# Fitting an antibody to the tail of a MoaD family protein

How can an antibody grip a stretch of protein with few side chains to hold? The target, a MoaD family protein from Propionimicrobium, ends in Pro-Pro-Phe-Ala-Gly-Gly, a tail whose tip offers mostly backbone. Beside it, helices and strands mix hydrophobic surface with charged residues.

Target sequence: MELSVSYFAAAADFAGTRSEVISIPASCSVATLRNLLEEGKPEQFGKLIRVCALMLNGQQLHDGDEVSGGSLDVLPPFAGG

Starting antibody Fv: VH: QVQLVQSGAEVKKPGSSVKVSCKASGGTFDKHTLSWVRQAPGQGLEWMGWILPSDDLTNYAQKFQGRVIITADESSNTAYMELNSLKSEDTAVYYCAKADEPNGDLEEAWLDEGFGIWGQGTMVTVSS VL: DIVLTQTPLSLPVSLGDQASISCRSSQSLQNPFGGDLLHWYLQKPGQSPKLLIYKASNRFSGVPDRFSGSGSGTDFTLKISRVEAEDLGVYFCSQDLDTSRVTFGAGTKLELK

All structures and changes in binding described here were computed from modelled interfaces, not measured. HC and LC mark the antibody's heavy and light chains, each numbered sequentially, and residues with neither label belong to the target. Each candidate was compared with the parent sequence, the best design up to that point.

## Around the tail's backbone and phenylalanine

Candidate 1, HC p.Thr33Lys + HC p.Asp55Asn + LC p.Leu97Ile, ranked far lower. HC Thr33 had hydrogen-bonded to the backbone of Phe78, Ala79 and Gly81, while the other two positions were peripheral. The variant could not be placed reliably on the target, so no single substitution could be blamed.

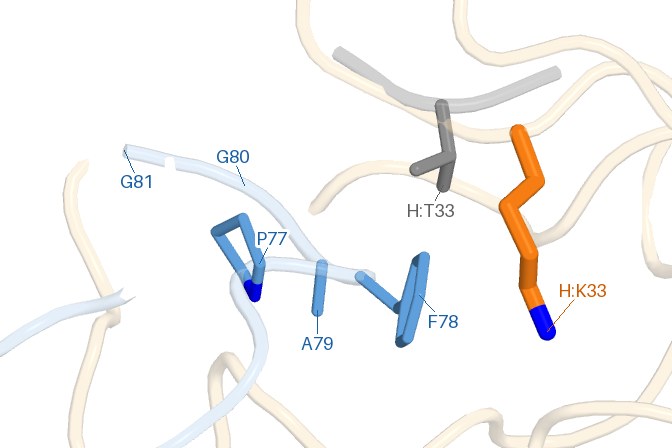
HC p.Thr33Lys is shown beside target Pro77 to Gly81, with the old side chain gray, the new one orange and the target blue. Here and below, any dashes link polar atoms that lie close in one sampled model; the description keeps to bonds found in a majority of the models.

Candidate 2, HC p.Asn103Ile + LC p.Phe33Tyr + LC p.Thr99Asp, was predicted to be tolerated, without gain, and was not kept. HC Ile103 reached Pro77 and Phe78, LC Tyr33 hydrogen-bonded to Asp73, and LC Asp99 to the Ala10 backbone. Lost hydrogen bonds from HC His32 and HC Glu113 to the terminal glycines may have offset these additions.

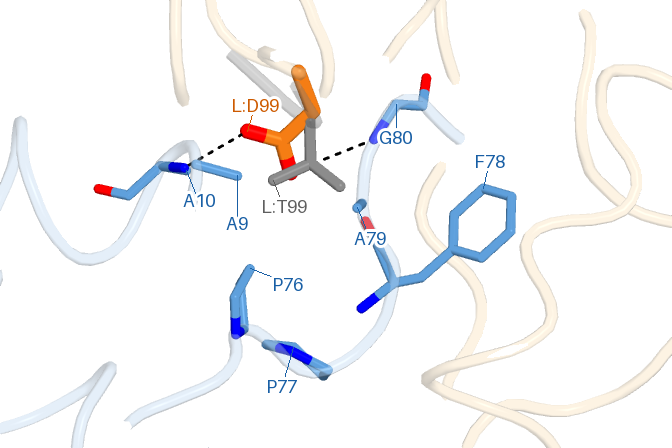
LC p.Thr99Asp is shown with target Ala9, Ala10 and Pro76 to Gly80.

Candidate 3, HC p.Asp112Asn + LC p.Leu37Val, was predicted to be severely damaging. Both original residues had rested against Phe78, the tail's only aromatic ring. The shorter valine may have left that ring poorly supported, but there was no dependable structure to check.

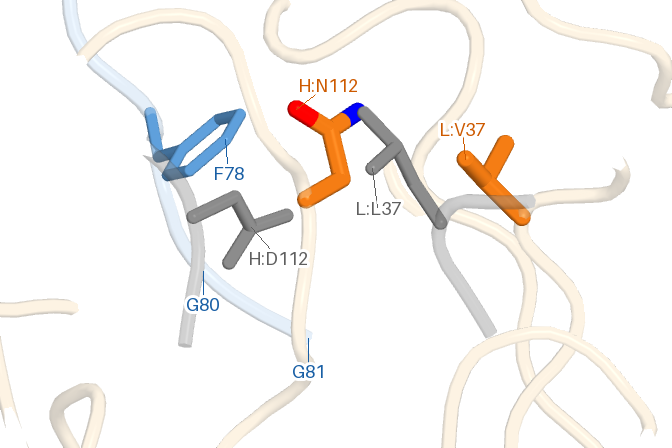
HC p.Asp112Asn + LC p.Leu37Val appear near target Phe78, Gly80 and Gly81.

With HC p.Ser35Leu + HC p.Asn59Ile + HC p.Gly114His, candidate 4 came out far behind in the prediction. HC Ser35 had grazed Ala79, HC Asn59 had met Phe14, and HC Gly114 had shared a backbone hydrogen bond with Gly80. Added bulk beside the tail plausibly crowded it, although the new arrangement remained uncertain.

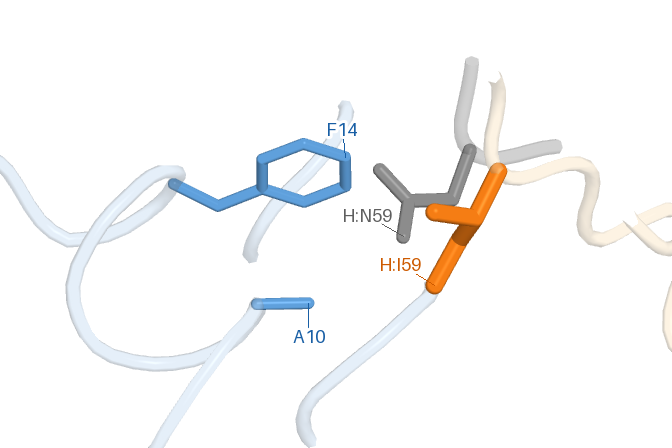
HC p.Asn59Ile is drawn with target Ala10 and Phe14.

## The flanking helices and strands

Candidate 5, HC p.Thr58Pro + LC p.Leu97Tyr, underperformed in silico. Neither position made more than glancing contact before or after. Elsewhere, HC Leu57 reached Gln44 while HC Trp110 lost its packing against Ala53 and Gln60, suggesting an indirect effect.

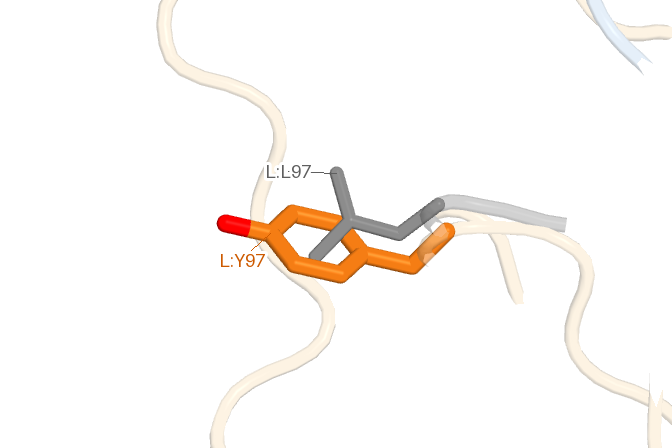
LC p.Leu97Tyr is shown with no target residue near enough to draw.

Candidate 6, HC p.Thr58Pro + LC p.Phe33Tyr + LC p.Thr99Asp, ranked higher and became the parent sequence. LC Tyr33 kept the ring's contacts with Met55, Gly58, Asp73 and Leu75 and added a hydrogen bond to Asp73, a natural partner for a hydroxyl. LC Asp99 bonded to the Ala10 backbone while staying against Phe78, and HC Pro58 remained peripheral.

Candidate 2 had carried the same LC substitutions, so the accompanying HC change mattered. This time the hydrogen bonds to the terminal glycines survived, which may explain the difference.

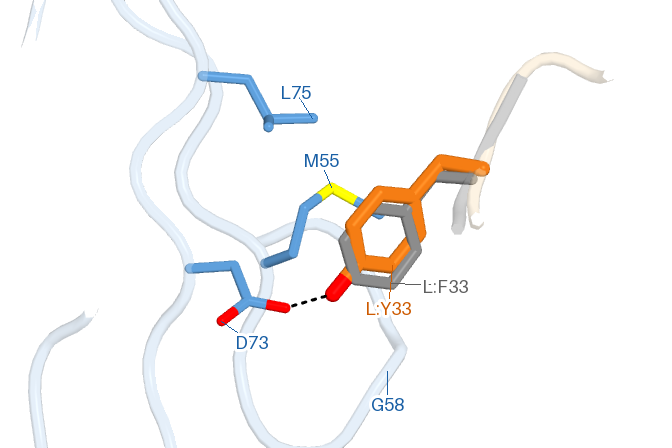
LC p.Phe33Tyr is shown among target Met55, Gly58, Asp73 and Leu75.

Candidate 7, HC p.Leu52Asn + HC p.Asp112Glu + LC p.Tyr33Trp, was predicted to weaken binding greatly. No trustworthy complex emerged. Possible causes included placing a polar amide where leucine had covered Val51, and replacing Asp73's tyrosine partner with a larger ring lacking the hydroxyl.

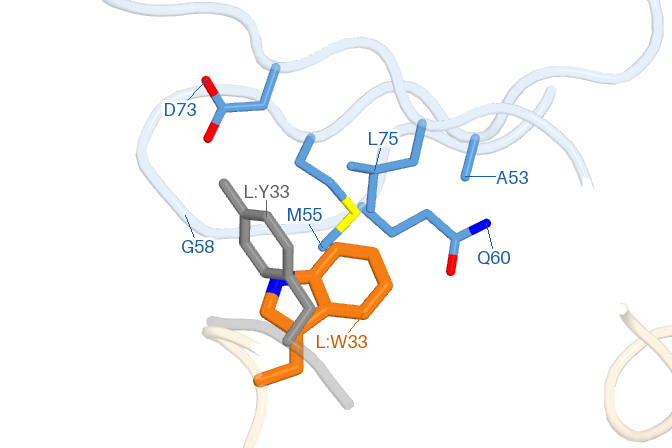
LC p.Tyr33Trp is overlaid on the earlier design's pose near target Met55, Asp73 and Leu75.

## The heavy-chain loops along the tail

Candidate 8, HC p.Pro58Ala + HC p.Ala99Pro + HC p.Trp110Lys, ranked lower. HC Trp110 had lain against Ala53 and hydrogen-bonded to Gln60, whereas the lysine met Ala79. The antibody shifted, HC His32 let go of Gly81, and HC Thr33 lost its bond to Phe78. Either losing the broad ring or stiffening the loop with proline could have contributed.

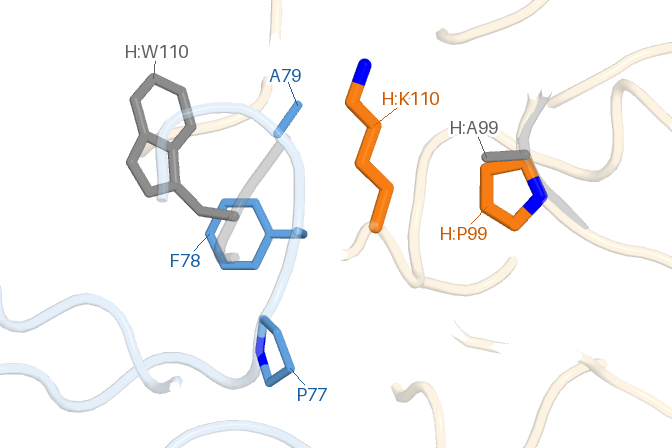
HC p.Trp110Lys + HC p.Ala99Pro appear by target Pro77, Phe78 and Ala79, with the old antibody overlaid on the new pose.

HC p.Thr33Ser + LC p.Ser100Leu put candidate 9 behind in the prediction. HC Ser33 still bonded to Phe78 and Ala79 but no longer to Gly81. LC Leu100, lacking a hydroxyl, gave up the hydrogen bond to Asp13 and found no lasting contact in return, a likely cost.

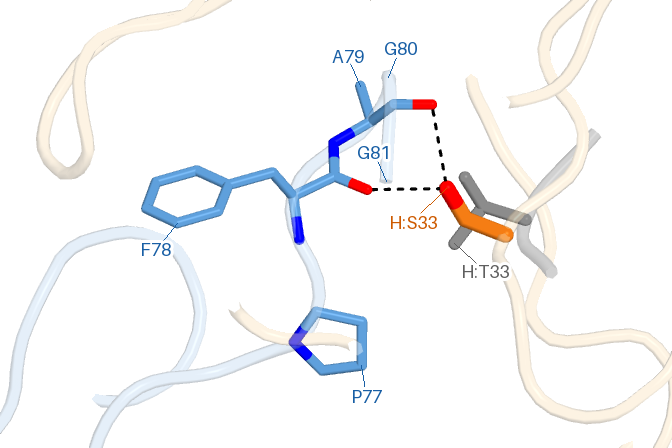
HC p.Thr33Ser is drawn alongside target Pro77 to Gly81.

Candidate 10, HC p.Thr33Phe + HC p.Trp50Val + HC p.Asn59Leu, underperformed heavily in silico. HC Phe33 exchanged hydrogen bonds to the tail for packing against Ala10 and Phe78, HC Val50 lost Ala79, and HC Leu59 spread over Ala10, Asp13 and Phe14. The pose moved, and the new hydrophobic contacts apparently could not replace the hold on the backbone.

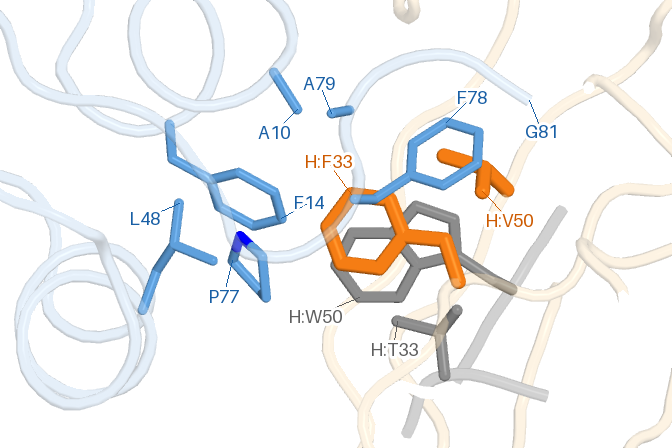
HC p.Thr33Phe + HC p.Trp50Val are shown with target Ala10, Phe14, Phe78, Ala79 and Gly81.

Candidate 11, HC p.Leu52Tyr + LC p.Val102Leu, was predicted to be damaging. HC Tyr52 met Val51 as the leucine had, and LC Leu102 made fuller contact with Ala79. These contacts did not explain the decline.

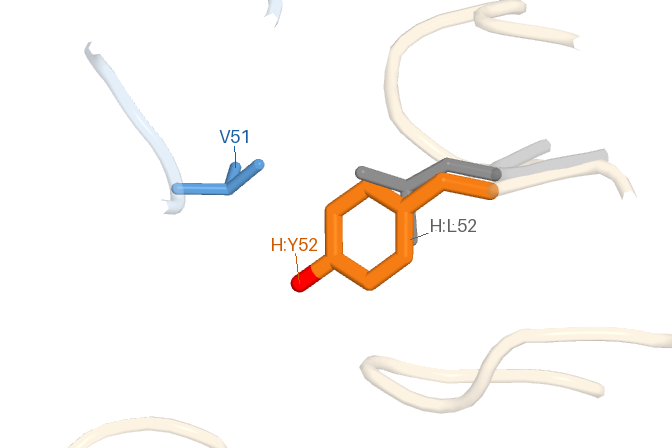
HC p.Leu52Tyr appears next to target Val51.

## The Met55 patch and the terminal glycines

Candidate 12, HC p.Asp112Glu + LC p.Tyr33His + LC p.Val102Ile, ranked lower. LC His33 preserved the bond to Asp73 but lost Gly58, and LC Ile102 only brushed Gly80. HC Glu112 gained a hydrogen bond to the Gly80 backbone, yet HC His32, HC Glu113 and HC Gly114 lost theirs to the terminal glycines, probably a poor trade.

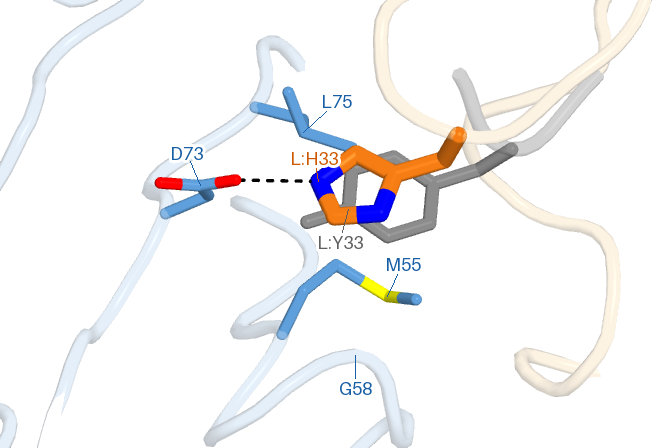
LC p.Tyr33His is shown with target Met55, Gly58, Asp73 and Leu75.

Candidate 13, HC p.Glu107Gly + HC p.Ala109Val + HC p.Phe115Tyr, outperformed the parent sequence in silico and replaced it. HC Val109 leaned on Met55, where the alanine had met Ala53. HC Tyr115 covered Gly80 and Gly81 instead of Ala79 and Gly80, and HC Gly107 made no persistent contact. Valine's hydrophobic match with methionine may have helped outweigh the loss of some tail hydrogen bonds, but no substitution was tested alone.

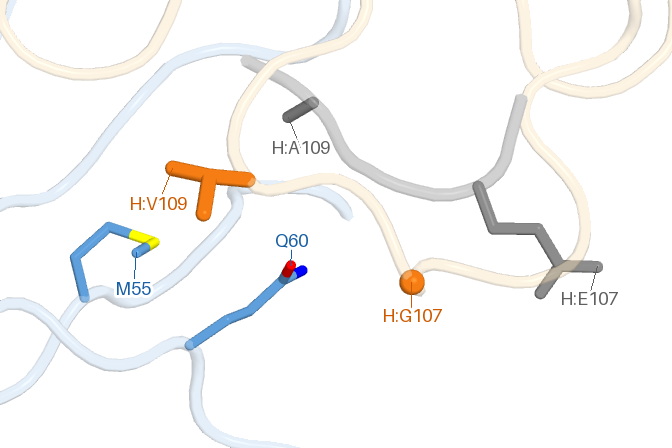
HC p.Ala109Val + HC p.Glu107Gly appear by target Met55 and Gln60, with the old antibody overlaid on the new pose.

## Beside the tail's prolines

Candidate 14, HC p.Thr33Lys + LC p.Asn31His, was predicted to be advantageous and was carried forward. HC Thr33 had bonded to the backbone of Phe78 and Ala79, whereas the longer lysine bonded to that of Pro77 and Gly81 and lay against both. Its amine plausibly suited the tail's exposed oxygens. LC His31 reached Leu75 and Phe78 from a previously unengaged position.

The same lysine had appeared in candidate 1, so its value probably depended on the parent sequence or was masked there by the accompanying substitutions.

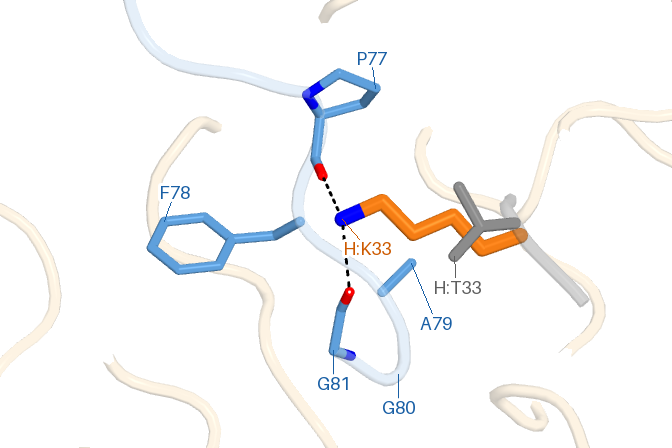
HC p.Thr33Lys is drawn with target Pro77, Phe78, Ala79, Gly80 and Gly81.

Candidate 15, HC p.Ser35Asn + HC p.Leu106Ser + LC p.Asp99Tyr, ranked far lower. HC Asn35 stayed out of contact, HC Ser106 lost the leucine's hold on Val51, and LC Tyr99 traded the Ala10 hydrogen bond for wider packing over Ala9, Pro76 and Phe78. LC His31 also lost Leu75 and LC Leu37 lost Phe78, suggesting that the large ring disturbed its neighbours.

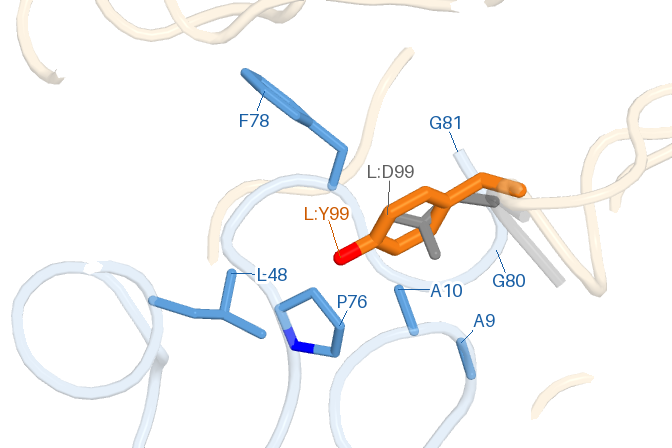
LC p.Asp99Tyr is shown near target Ala9, Ala10, Pro76 and Phe78.

## The interface as a whole

Candidate 14 was the best design overall and ranked far higher than the start. It carried HC p.Thr33Lys + HC p.Thr58Pro + HC p.Glu107Gly + HC p.Ala109Val + HC p.Phe115Tyr + LC p.Asn31His + LC p.Phe33Tyr + LC p.Thr99Asp.

Final sequence: VH: QVQLVQSGAEVKKPGSSVKVSCKASGGTFDKHKLSWVRQAPGQGLEWMGWILPSDDLPNYAQKFQGRVIITADESSNTAYMELNSLKSEDTAVYYCAKADEPNGDLGEVWLDEGYGIWGQGTMVTVSS VL: DIVLTQTPLSLPVSLGDQASISCRSSQSLQHPYGGDLLHWYLQKPGQSPKLLIYKASNRFSGVPDRFSGSGSGTDFTLKISRVEAEDLGVYFCSQDLDDSRVTFGAGTKLELK

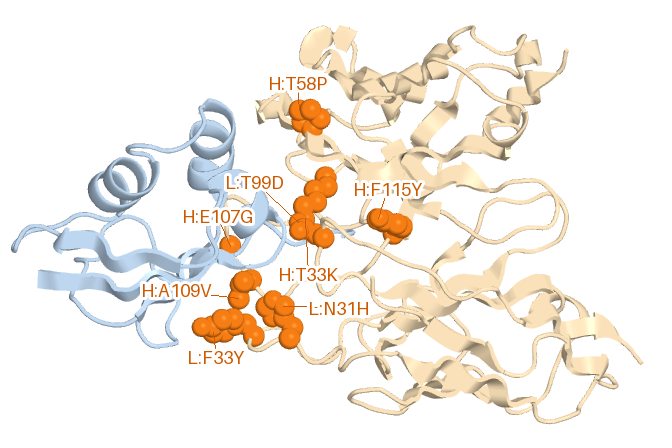
The final complex shows the target in pale blue and the antibody in pale orange, with side chains that differ from the start as orange spheres.

The predictions favored polar partners for the tail's backbone, supplied by HC Lys33 and LC Asp96, with HC Tyr115 against Gly80. They also favored enclosing Phe78 with LC His31, LC Leu37 and HC Asp112. On the strands, the preferred design covered Met55 and Leu75 with hydrophobic HC Val109 and aromatic LC Tyr33, whose hydroxyl suited Asp73. On the helices, it set HC Leu57 against Phe14 and Leu48 and HC Leu106 against Val51, while LC Asp99 bonded to the Ala10 backbone and LC Ser100 and positively charged LC Arg101 engaged Asp13.

Because substitutions came in groups, these preferences applied to combinations. The predictions disfavored those that added bulk at HC positions 35 and 114, shortened the leucine beside Phe78, made Val51's partners polar, or replaced hydrogen-bonding side chains with large hydrophobic ones. They favored a polar grip on the tail, with close hydrophobic packing on either side.